A phenylalanine, set in a loop just after three consecutive aspartates, marked the site on a Paenibacillaceae phage portal protein against which an antibody Fv was designed. Several leucines lay nearby, along with asparagines and basic residues.

The target sequence: MSLNDSVKAIAEGCVNAMKLADVMPGVVVSAGPLVVRADQRLNLDDDFLIVPEHLTEQKLVIGGSEILLRKGLEAGDRVVLIRQQGALNFYVAGRLAP

The starting antibody: VH: QVQLQESGPGLVKPSETLSLTCTVSGFLVSDYLWHWVRQAPGKGLEWLGVILGDGDTHYNTPFTSRLTISVDTSKNQFSLKLSSVTAADTAVYYCARMGSKDDHHWGQGTLVTVSS VL: EIVLTQSPDFQSVTPKEKVTITCRASQSVGDRLHWYQQKPDQSPKLLIKHATSLLSGIPSRFSGSGSGTDFTLTINSLEAEDAATYYCQQHLNMTSTFGQGTKLEIK

Structure prediction before any mutation:
């Protein structure tokens, strides 16, 4: 093993230990309570998911009629997840088109 | 049904390594996140760390130099090692799956005493 | 590190009265605050997730409120079975912490 190989191995180990942010696919397993399966492997509970406002349900009431402006996350939705660097939180970045 | 069971020596000598194993039934250890929590006699709960099913770990800051959490997928277990123990490490140790409202499961806990 | 400070440390309460327990975080945790109940010689039991969401099977006399740094657990009509130690917990970052606990006893 050369010195260059040893330096590369040490550097790779240091980078991996930083637990850098990662982008991965997800599927909503349930919406109440929220559970998302990340990368078709790991189930994440709502404790560890951060949902932005644009993925929450929004309704308006106009003249006594209720109008749905934005649907919330639903079971079967495909989403993009971002793992926070060095943290146990996943941001639900968006819903993929059908 | 999901069941978690702690096992390991109940007595550990000072300066040695405390080693515990949690055996998981009902689910694959690789599919979920798994936690260790401890409680010194008469004291509050202290979160130690978590391991993801792929082996990634996150430790509570005071324990980063002494704590190792690992997973063994072939035995469907995850484990805790705490090195250089003192009497202050005497506690009931719990393994747990913390999740949605229907998936919070704790082991029954095991007392580990650090004594000569 | 996010420190959770509960108040009071101990409270002796008459049955049927309202009990209020507070938890203050050293920095904002949004709604990522949970409440546990622990009876003697038992594992902790989750009561409330995300500050306000009552878990299935937990009596409706329990409720939670608050966001950011100030949170409250309320028991509207204390029952004898509610004598226990109560903990708040946060799960915002790489670490998780518990409050120091609040012990409730029945007079």
């Amino acid at each position: 093993m050369s010195l260059n190989d040893s330096v590369k191995a040490i550097a790779e180990g240091c980078v991996n230990a930083m637990k850098l942010a990662d982008v991965m696919p997800g599927v909503v397993v349930s919406a109440g309570p929220l559970v998302v399966r990340a990368d078709q492997r790991l189930n994440l509970d709502d404790d560890f998911l951060i949902v932005p406002e644009h993925l929450t349900e929004q309704k308006l009431v106009i003249g006594g009629s209720e109008i749905l402006l934005r649907k919330g996350l639903e079971a079967g939705d495909r989403v993009v997840l971002i793992r926070q660097q060095g943290a146990l939180n996943f941001y639900v970045a968006g819903r993929l088109a059908p | 049904q999901v069941q978690l069971q702690e096992s390991g020596p109940g007595l550990v000598k000072p300066s040695e390594t405390l080693s515990l194993t949690c055996t998981v039934s009902g689910f694959l250890v690789s599919d979920y996140l798994w936690h260790w929590v401890r409680q010194a006699p008469g004291k509050g709960l202290e979160w130690l760390g978590v391991i993801l099913g792929d082996g990634d770990t996150h430790y509570n800051t005071p324990f980063t130099s002494r704590l190792t959490i690992s997973v063994d997928t072939s035995k469907n277990q995850f484990s805790l090692k705490l090195s250089s123990v003192t009497a202050a490490d005497t506690a009931v140790y719990y393994c747990a799956r913390m999740g949605s409202k229907d998936d919070h499961h704790w082991g029954q806990g095991t007392l580990v005493t650090v004594s000569s | 590190e996010i420190v959770l400070t509960q108040s009071p440390d101990f409270q002796s309460v008459t049955p049927k009265e309202k009990v209020t327990i507070t938890c203050r975080a050293s920095q904002s945790v949004g709604d990522r605050l949970h409440w546990y109940q622990q009876k003697p010689d038992q594992s902790p039991k989750l009561l409330i997730k995300h500050a306000t969401s009552l878990l299935s099977g937990i009596p409706s006399r329990f409720s939670g409120s608050g966001s950011g740094t100030d949170f409250t657990l309320t028991i509207n009509s204390l029952e004898a079975e509610d004598a226990a130690t109560y903990y708040c917990q946060q799960h915002l970052n790489m670490t998780s912490t518990f409050g120091q606990g609040t012990k409730l006893e029945i007079k």

No binding was measured, and every structure and effect described here is a prediction. Antibody residues are labelled heavy or light and numbered sequentially along each chain. Each variant was compared with its parent, the best design up to that point.

In the starting model, heavy Leu33, Val50 and Leu52 met a nonpolar patch formed by target Leu42, Phe48 and Leu88. Light His91 also lay against that phenylalanine, while light Lys49 and His50 faced target Asp46 and Asp47.

Heavy Ser30Gly, in CDR-H1, was expected to help. Serine and glycine alike only grazed target Arg41 and Leu42, so the contacts did not explain the gain. The mutation was carried forward.

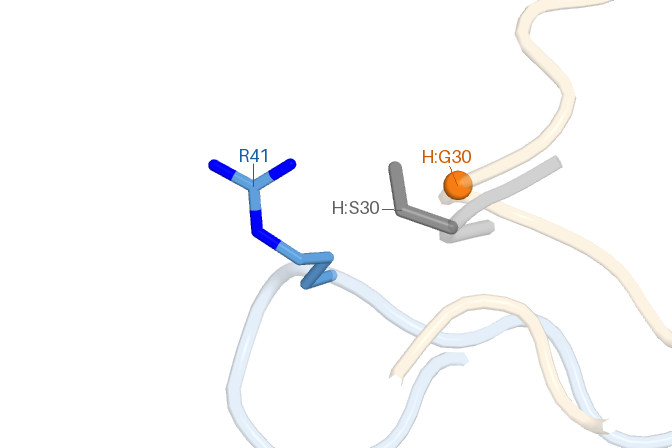
Heavy Ser30Gly is shown beside target Arg41, with the old side chain in gray, the new residue in orange and the target in blue. In every panel, a dashed line is a polar contact in that particular model; the discussion ignores those that don't recur across predictions.

Heavy Ser100Arg + light Arg32Glu was expected to hurt badly. In the parent, heavy Ser100 in CDR-H3 rested on target Pro33 and hydrogen-bonded to Asp46, while light Arg32 in CDR-L1 bonded to the target backbone at Asp46, Asp47 and Leu49. Neither replacement could be placed reliably. Glutamate cannot donate such bonds and might have been repelled by the aspartates, and arginine might have been too bulky for the serine's place, but the two effects could not be separated. The parent was kept.

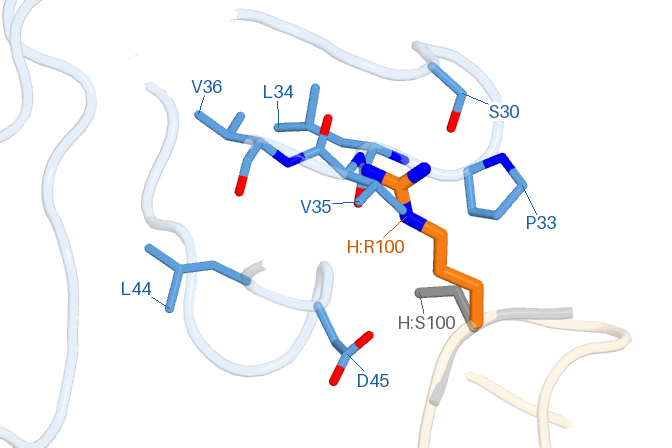
Heavy Ser100Arg, laid onto the parent's pose, is shown with target Ser30, Pro33, Leu34, Val35, Val36, Leu44 and Asp45.

Light His34Tyr, in CDR-L1, was predicted to hurt severely and was discarded. The histidine had made a hydrogen bond to target Asp47, whereas the tyrosine's position was uncertain. Its longer side chain may not have fitted where the compact imidazole met the carboxylate.

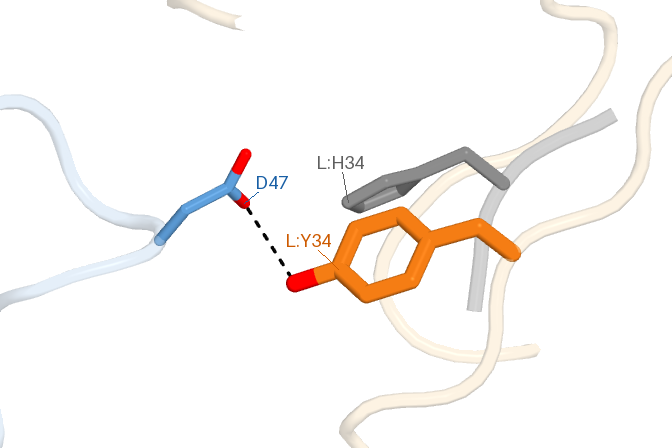
Light His34Tyr is shown with target Asp47.

With heavy Gly99Ser, in CDR-H3, the expectation was that it would hurt. Glycine had brushed target Asp45, and serine added only a faint touch on Asp47. Elsewhere, light His91 gained packing on target Asp47 as light Arg32 lost it, and light Met94 left target Leu88. A close approach of like charges, heavy Asp103 and target Asp45, also disappeared. A side chain here may have disturbed the loop and its neighbours, and glycine stayed.

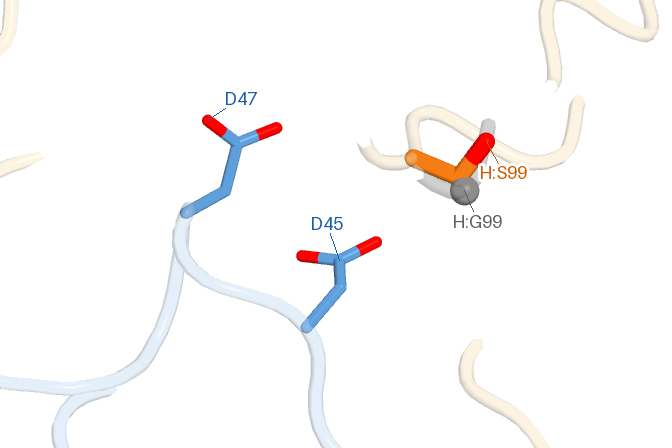
Heavy Gly99Ser is shown near target Asp45 and Asp47.

Heavy Leu52Ala + heavy His58Ala, both in CDR-H2, was expected to help. Heavy Ala52 still lay against target Leu42, while heavy Ala58 kept little of the histidine's contact with target Leu88. New packing joined heavy Leu33 to target Leu44, heavy Asp56 to target Leu88, and light His91 to target Asp47. Against that, heavy Thr57 lost its backbone hydrogen bond to target Lys19, and light Met94 its packing on target Leu88. Smaller side chains may have let the surfaces settle together, though neither mutation could be credited alone. Both passed into the parent.

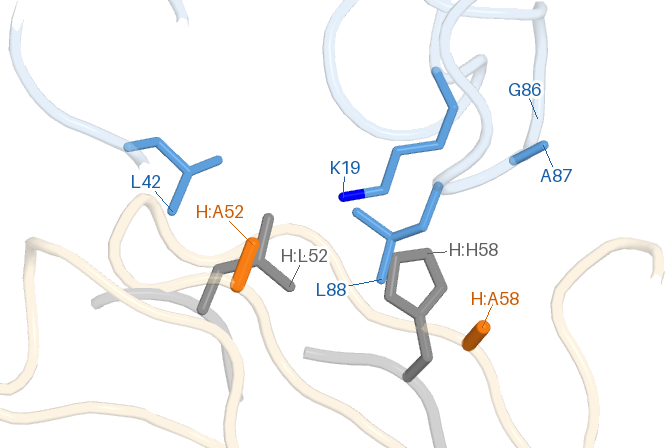
Heavy Leu52Ala + heavy His58Ala is shown with target Lys19, Leu42, Gly86, Ala87 and Leu88.

Light Met94Gly, in CDR-L3, was predicted to help and was adopted. Methionine had leaned on target Ala87, whereas glycine only skimmed target Asp47, Phe48, Leu88 and Asn89. The gains appeared on the other chain, where heavy Leu33 and Ala52 now met target Leu88 and heavy Thr57 recovered its bond to target Lys19. Removing the long side chain plausibly let the target loop sit better against the heavy chain.

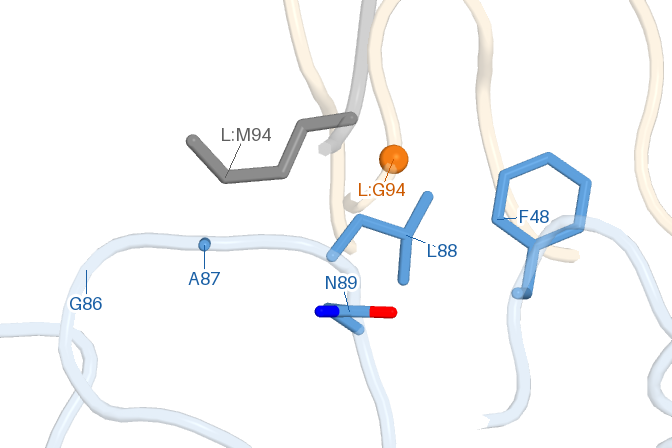
Light Met94Gly is shown with target Phe48 and the stretch from Gly86 to Asn89.

Heavy Leu28Ser was expected to make no real difference and was not retained. Neither residue at this CDR-H1 position held a lasting contact with the target, which probably explained why the change in polarity mattered so little.

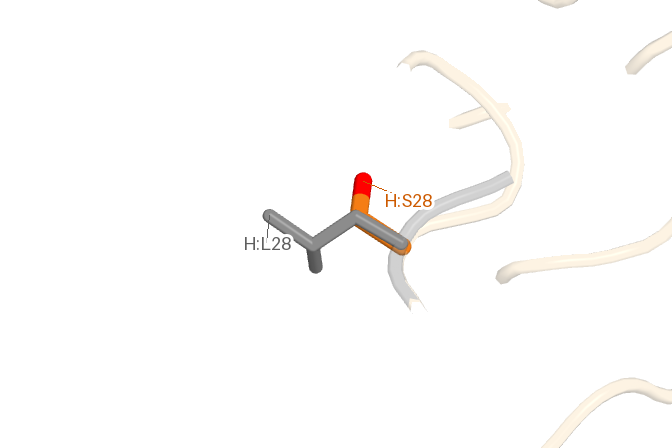
Heavy Leu28Ser is shown with no target residue near enough to draw.

The pair heavy Ala52Leu + light His50Arg was expected to hurt. The restored leucine kept contact with target Leu42 and Leu88 and reached Phe90. In CDR-L2, arginine replaced the histidine's hydrogen bond and packing on target Asp46 with a salt bridge. Other contacts formed too, but heavy Leu33 lost target Leu88, and heavy Thr57 its bond to target Lys19. The larger residues may have made their contacts at a cost to the overall fit, although the blame could not be divided. Neither was kept.

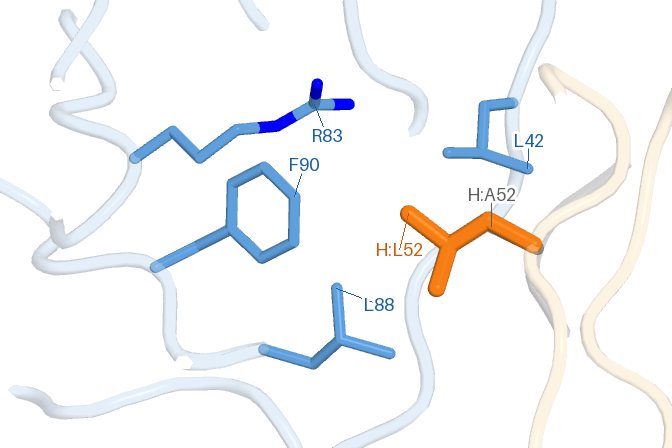
Heavy Ala52Leu is shown among target Leu42, Arg83, Leu88 and Phe90.

Heavy Tyr32Phe, in CDR-H1, was predicted neither to help nor to hurt. Both rings lay against target Asn43, and heavy Leu33 picked up a contact with target Leu42. The hydroxyl appeared dispensable, but the parent stood.

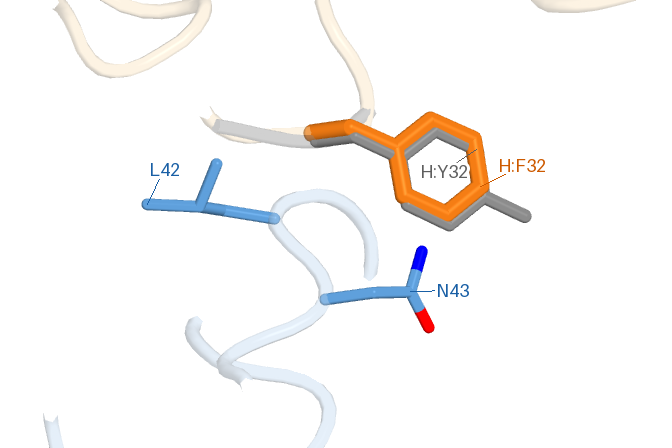
Heavy Tyr32Phe is shown with target Leu42 and Asn43.

From light Lys49Asp, a charge reversal in the framework, little change was expected. Although the lysine had formed salt bridges with target Asp46 and Asp47 in the starting model, it scarcely reached them in this parent, which may explain the tolerance. Aspartate just brushed target Pro33, light His50 gained packing on that proline, and light His34 lost its bond to target Asp47. Lysine was retained.

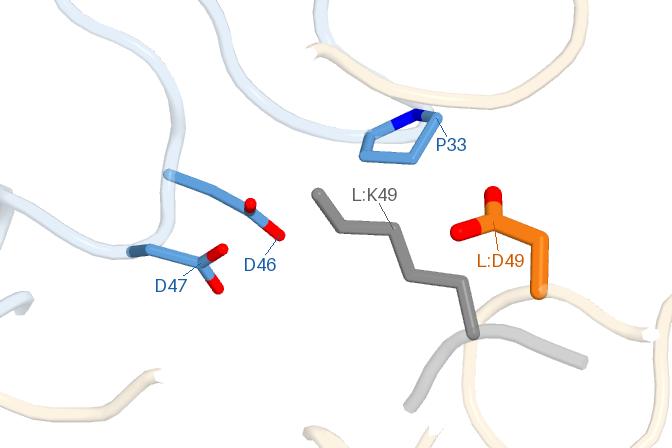
Light Lys49Asp is shown with target Pro33, Asp46 and Asp47.

Heavy Tyr32Met + heavy Gly53Ala was expected to hurt and was set aside. Methionine made only glancing contact with target Asn43, where the ring had packed, and alanine in CDR-H2 touched target Leu42 as lightly as glycine had. Heavy Asp31 traded a backbone hydrogen bond to target Asn43 for a salt bridge with Arg37. Since phenylalanine had been tolerated, loss of the ring was a plausible cause, but the added methyl group could also have contributed.

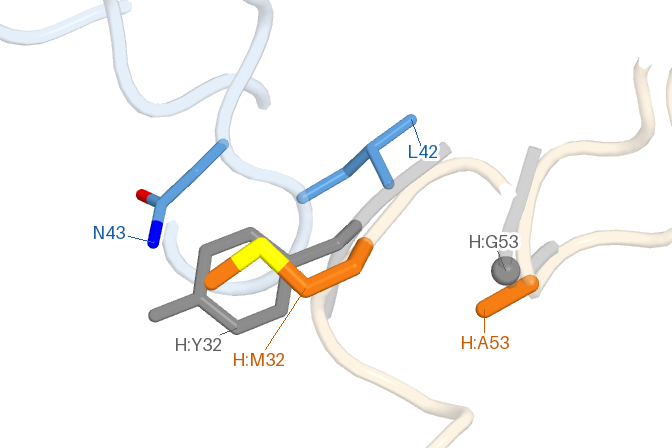
Heavy Tyr32Met + heavy Gly53Ala is shown with target Leu42 and Asn43.

Light His91Ile, in CDR-L3, came out about neutral in the prediction. Isoleucine covered target Asp47 and Phe48 as histidine had, suggesting that packing mattered more here than the imidazole's polarity. A few added contacts, including a hydrogen bond from light His50 to target Asp47, brought no clear advantage, and histidine stayed.

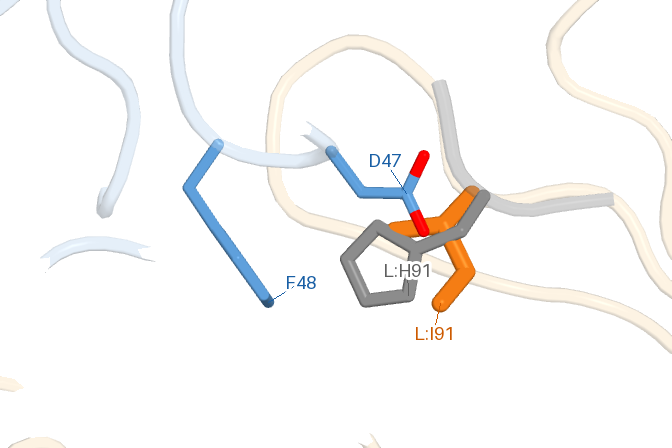
Light His91Ile is shown with target Asp47 and Phe48.

Light Asn93Asp, also in CDR-L3, was expected to leave binding much as it was. Asparagine had hydrogen-bonded to target Asn89, while aspartate hardly met that residue or Leu88. The bond seemed to contribute little, and the parent was unchanged.

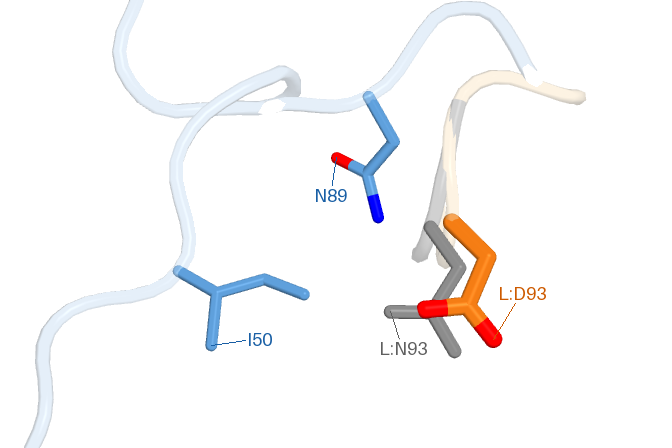
Light Asn93Asp is shown with target Ile50 and Asn89.

For heavy Asp31Met, in CDR-H1, no appreciable effect was predicted. Both residues hydrogen-bonded to target Asn43 through their main chain, which probably explained why such different side chains served equally well. Aspartate remained.

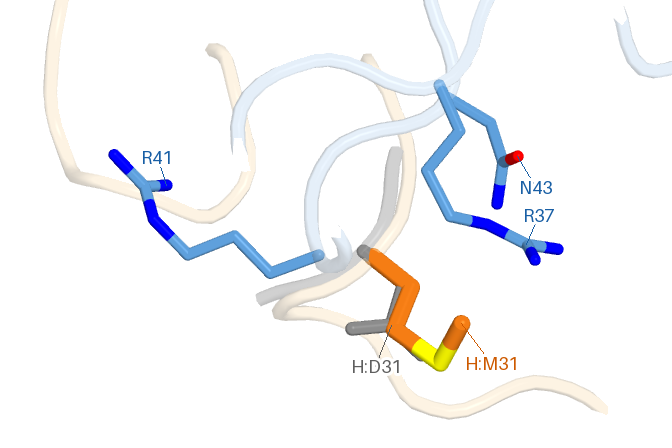
Heavy Asp31Met is shown with target Arg37, Arg41 and Asn43.

Light Lys49His was expected to be neutral and was not taken up. It exchanged the lysine's marginal contact with target Asp46 and Asp47 for packing against Pro33. Like the aspartate variant, it suggested that this framework position needed no particular charge.

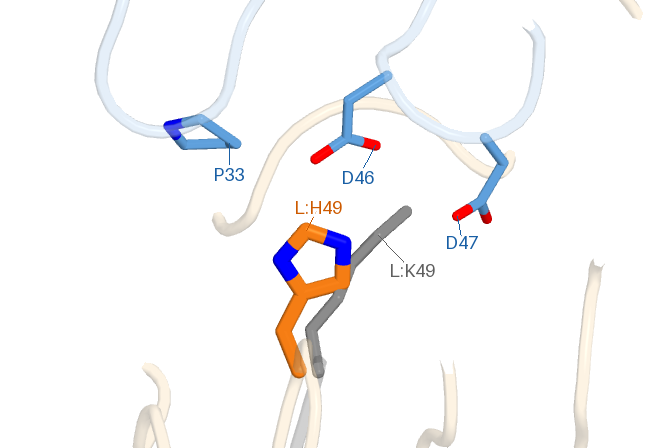
Light Lys49His is shown with target Pro33, Asp46 and Asp47.

Heavy Gly30Ala was expected neither to help nor to hurt, and glycine was kept. Alanine rested against target Arg41, which glycine had only grazed. Because a methyl group was tolerated, the earlier gain over serine probably did not depend on glycine's special flexibility.

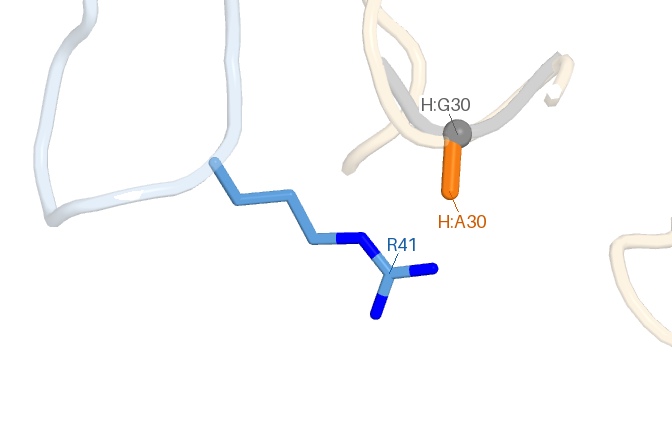
Heavy Gly30Ala is shown beside target Arg41.

The best design overall carried heavy Ser30Gly + heavy Leu52Ala + heavy His58Ala + light Met94Gly. Together these mutations were expected to help greatly relative to the start, and the interface was modelled with confidence.

Its sequence: VH: QVQLQESGPGLVKPSETLSLTCTVSGFLVGDYLWHWVRQAPGKGLEWLGVIAGDGDTAYNTPFTSRLTISVDTSKNQFSLKLSSVTAADTAVYYCARMGSKDDHHWGQGTLVTVSS VL: EIVLTQSPDFQSVTPKEKVTITCRASQSVGDRLHWYQQKPDQSPKLLIKHATSLLSGIPSRFSGSGSGTDFTLTINSLEAEDAATYYCQQHLNGTSTFGQGTKLEIK

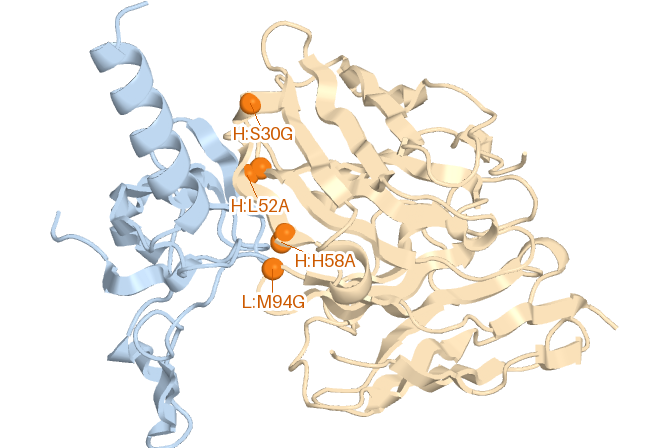
The final complex is shown with the target in pale blue, the antibody in pale orange and the side chains that differ from the start as orange spheres.

The predictions favored a binder that covered the target's nonpolar patch without crowding it. Heavy Leu33, His35 and Val50 and light His91 gathered around target Phe48, with isoleucine serving equally at the last position, while heavy Leu33 and Ala52 between them met target Leu42, Leu44 and Leu88. Small residues were preferred around this patch: alanines at heavy 52 and 58, judged as a pair, glycine at light 94, and glycine or alanine at heavy 30. Target Asn43 was matched by an aromatic ring at heavy 32 and the backbone of heavy 31.

The favored models also gave the target's charges partners. Heavy Asp54 and Asp56 paired with target Arg83, heavy Asp56 with target Lys19, and heavy Arg97 with target Asp45, although none of these was varied. Light Arg32, His34 and His50 supplied hydrogen bonds to target Asp46 and Asp47. Heavy 28 and 31 and light 49 and 93 tolerated the replacements tried. The predictions weighed most strongly against tyrosine at light 34 and against arginine at heavy 100 combined with glutamate at light 32. They also disfavored serine at heavy 99, leucine at heavy 52 with arginine at light 50, and methionine at heavy 32 with alanine at heavy 53.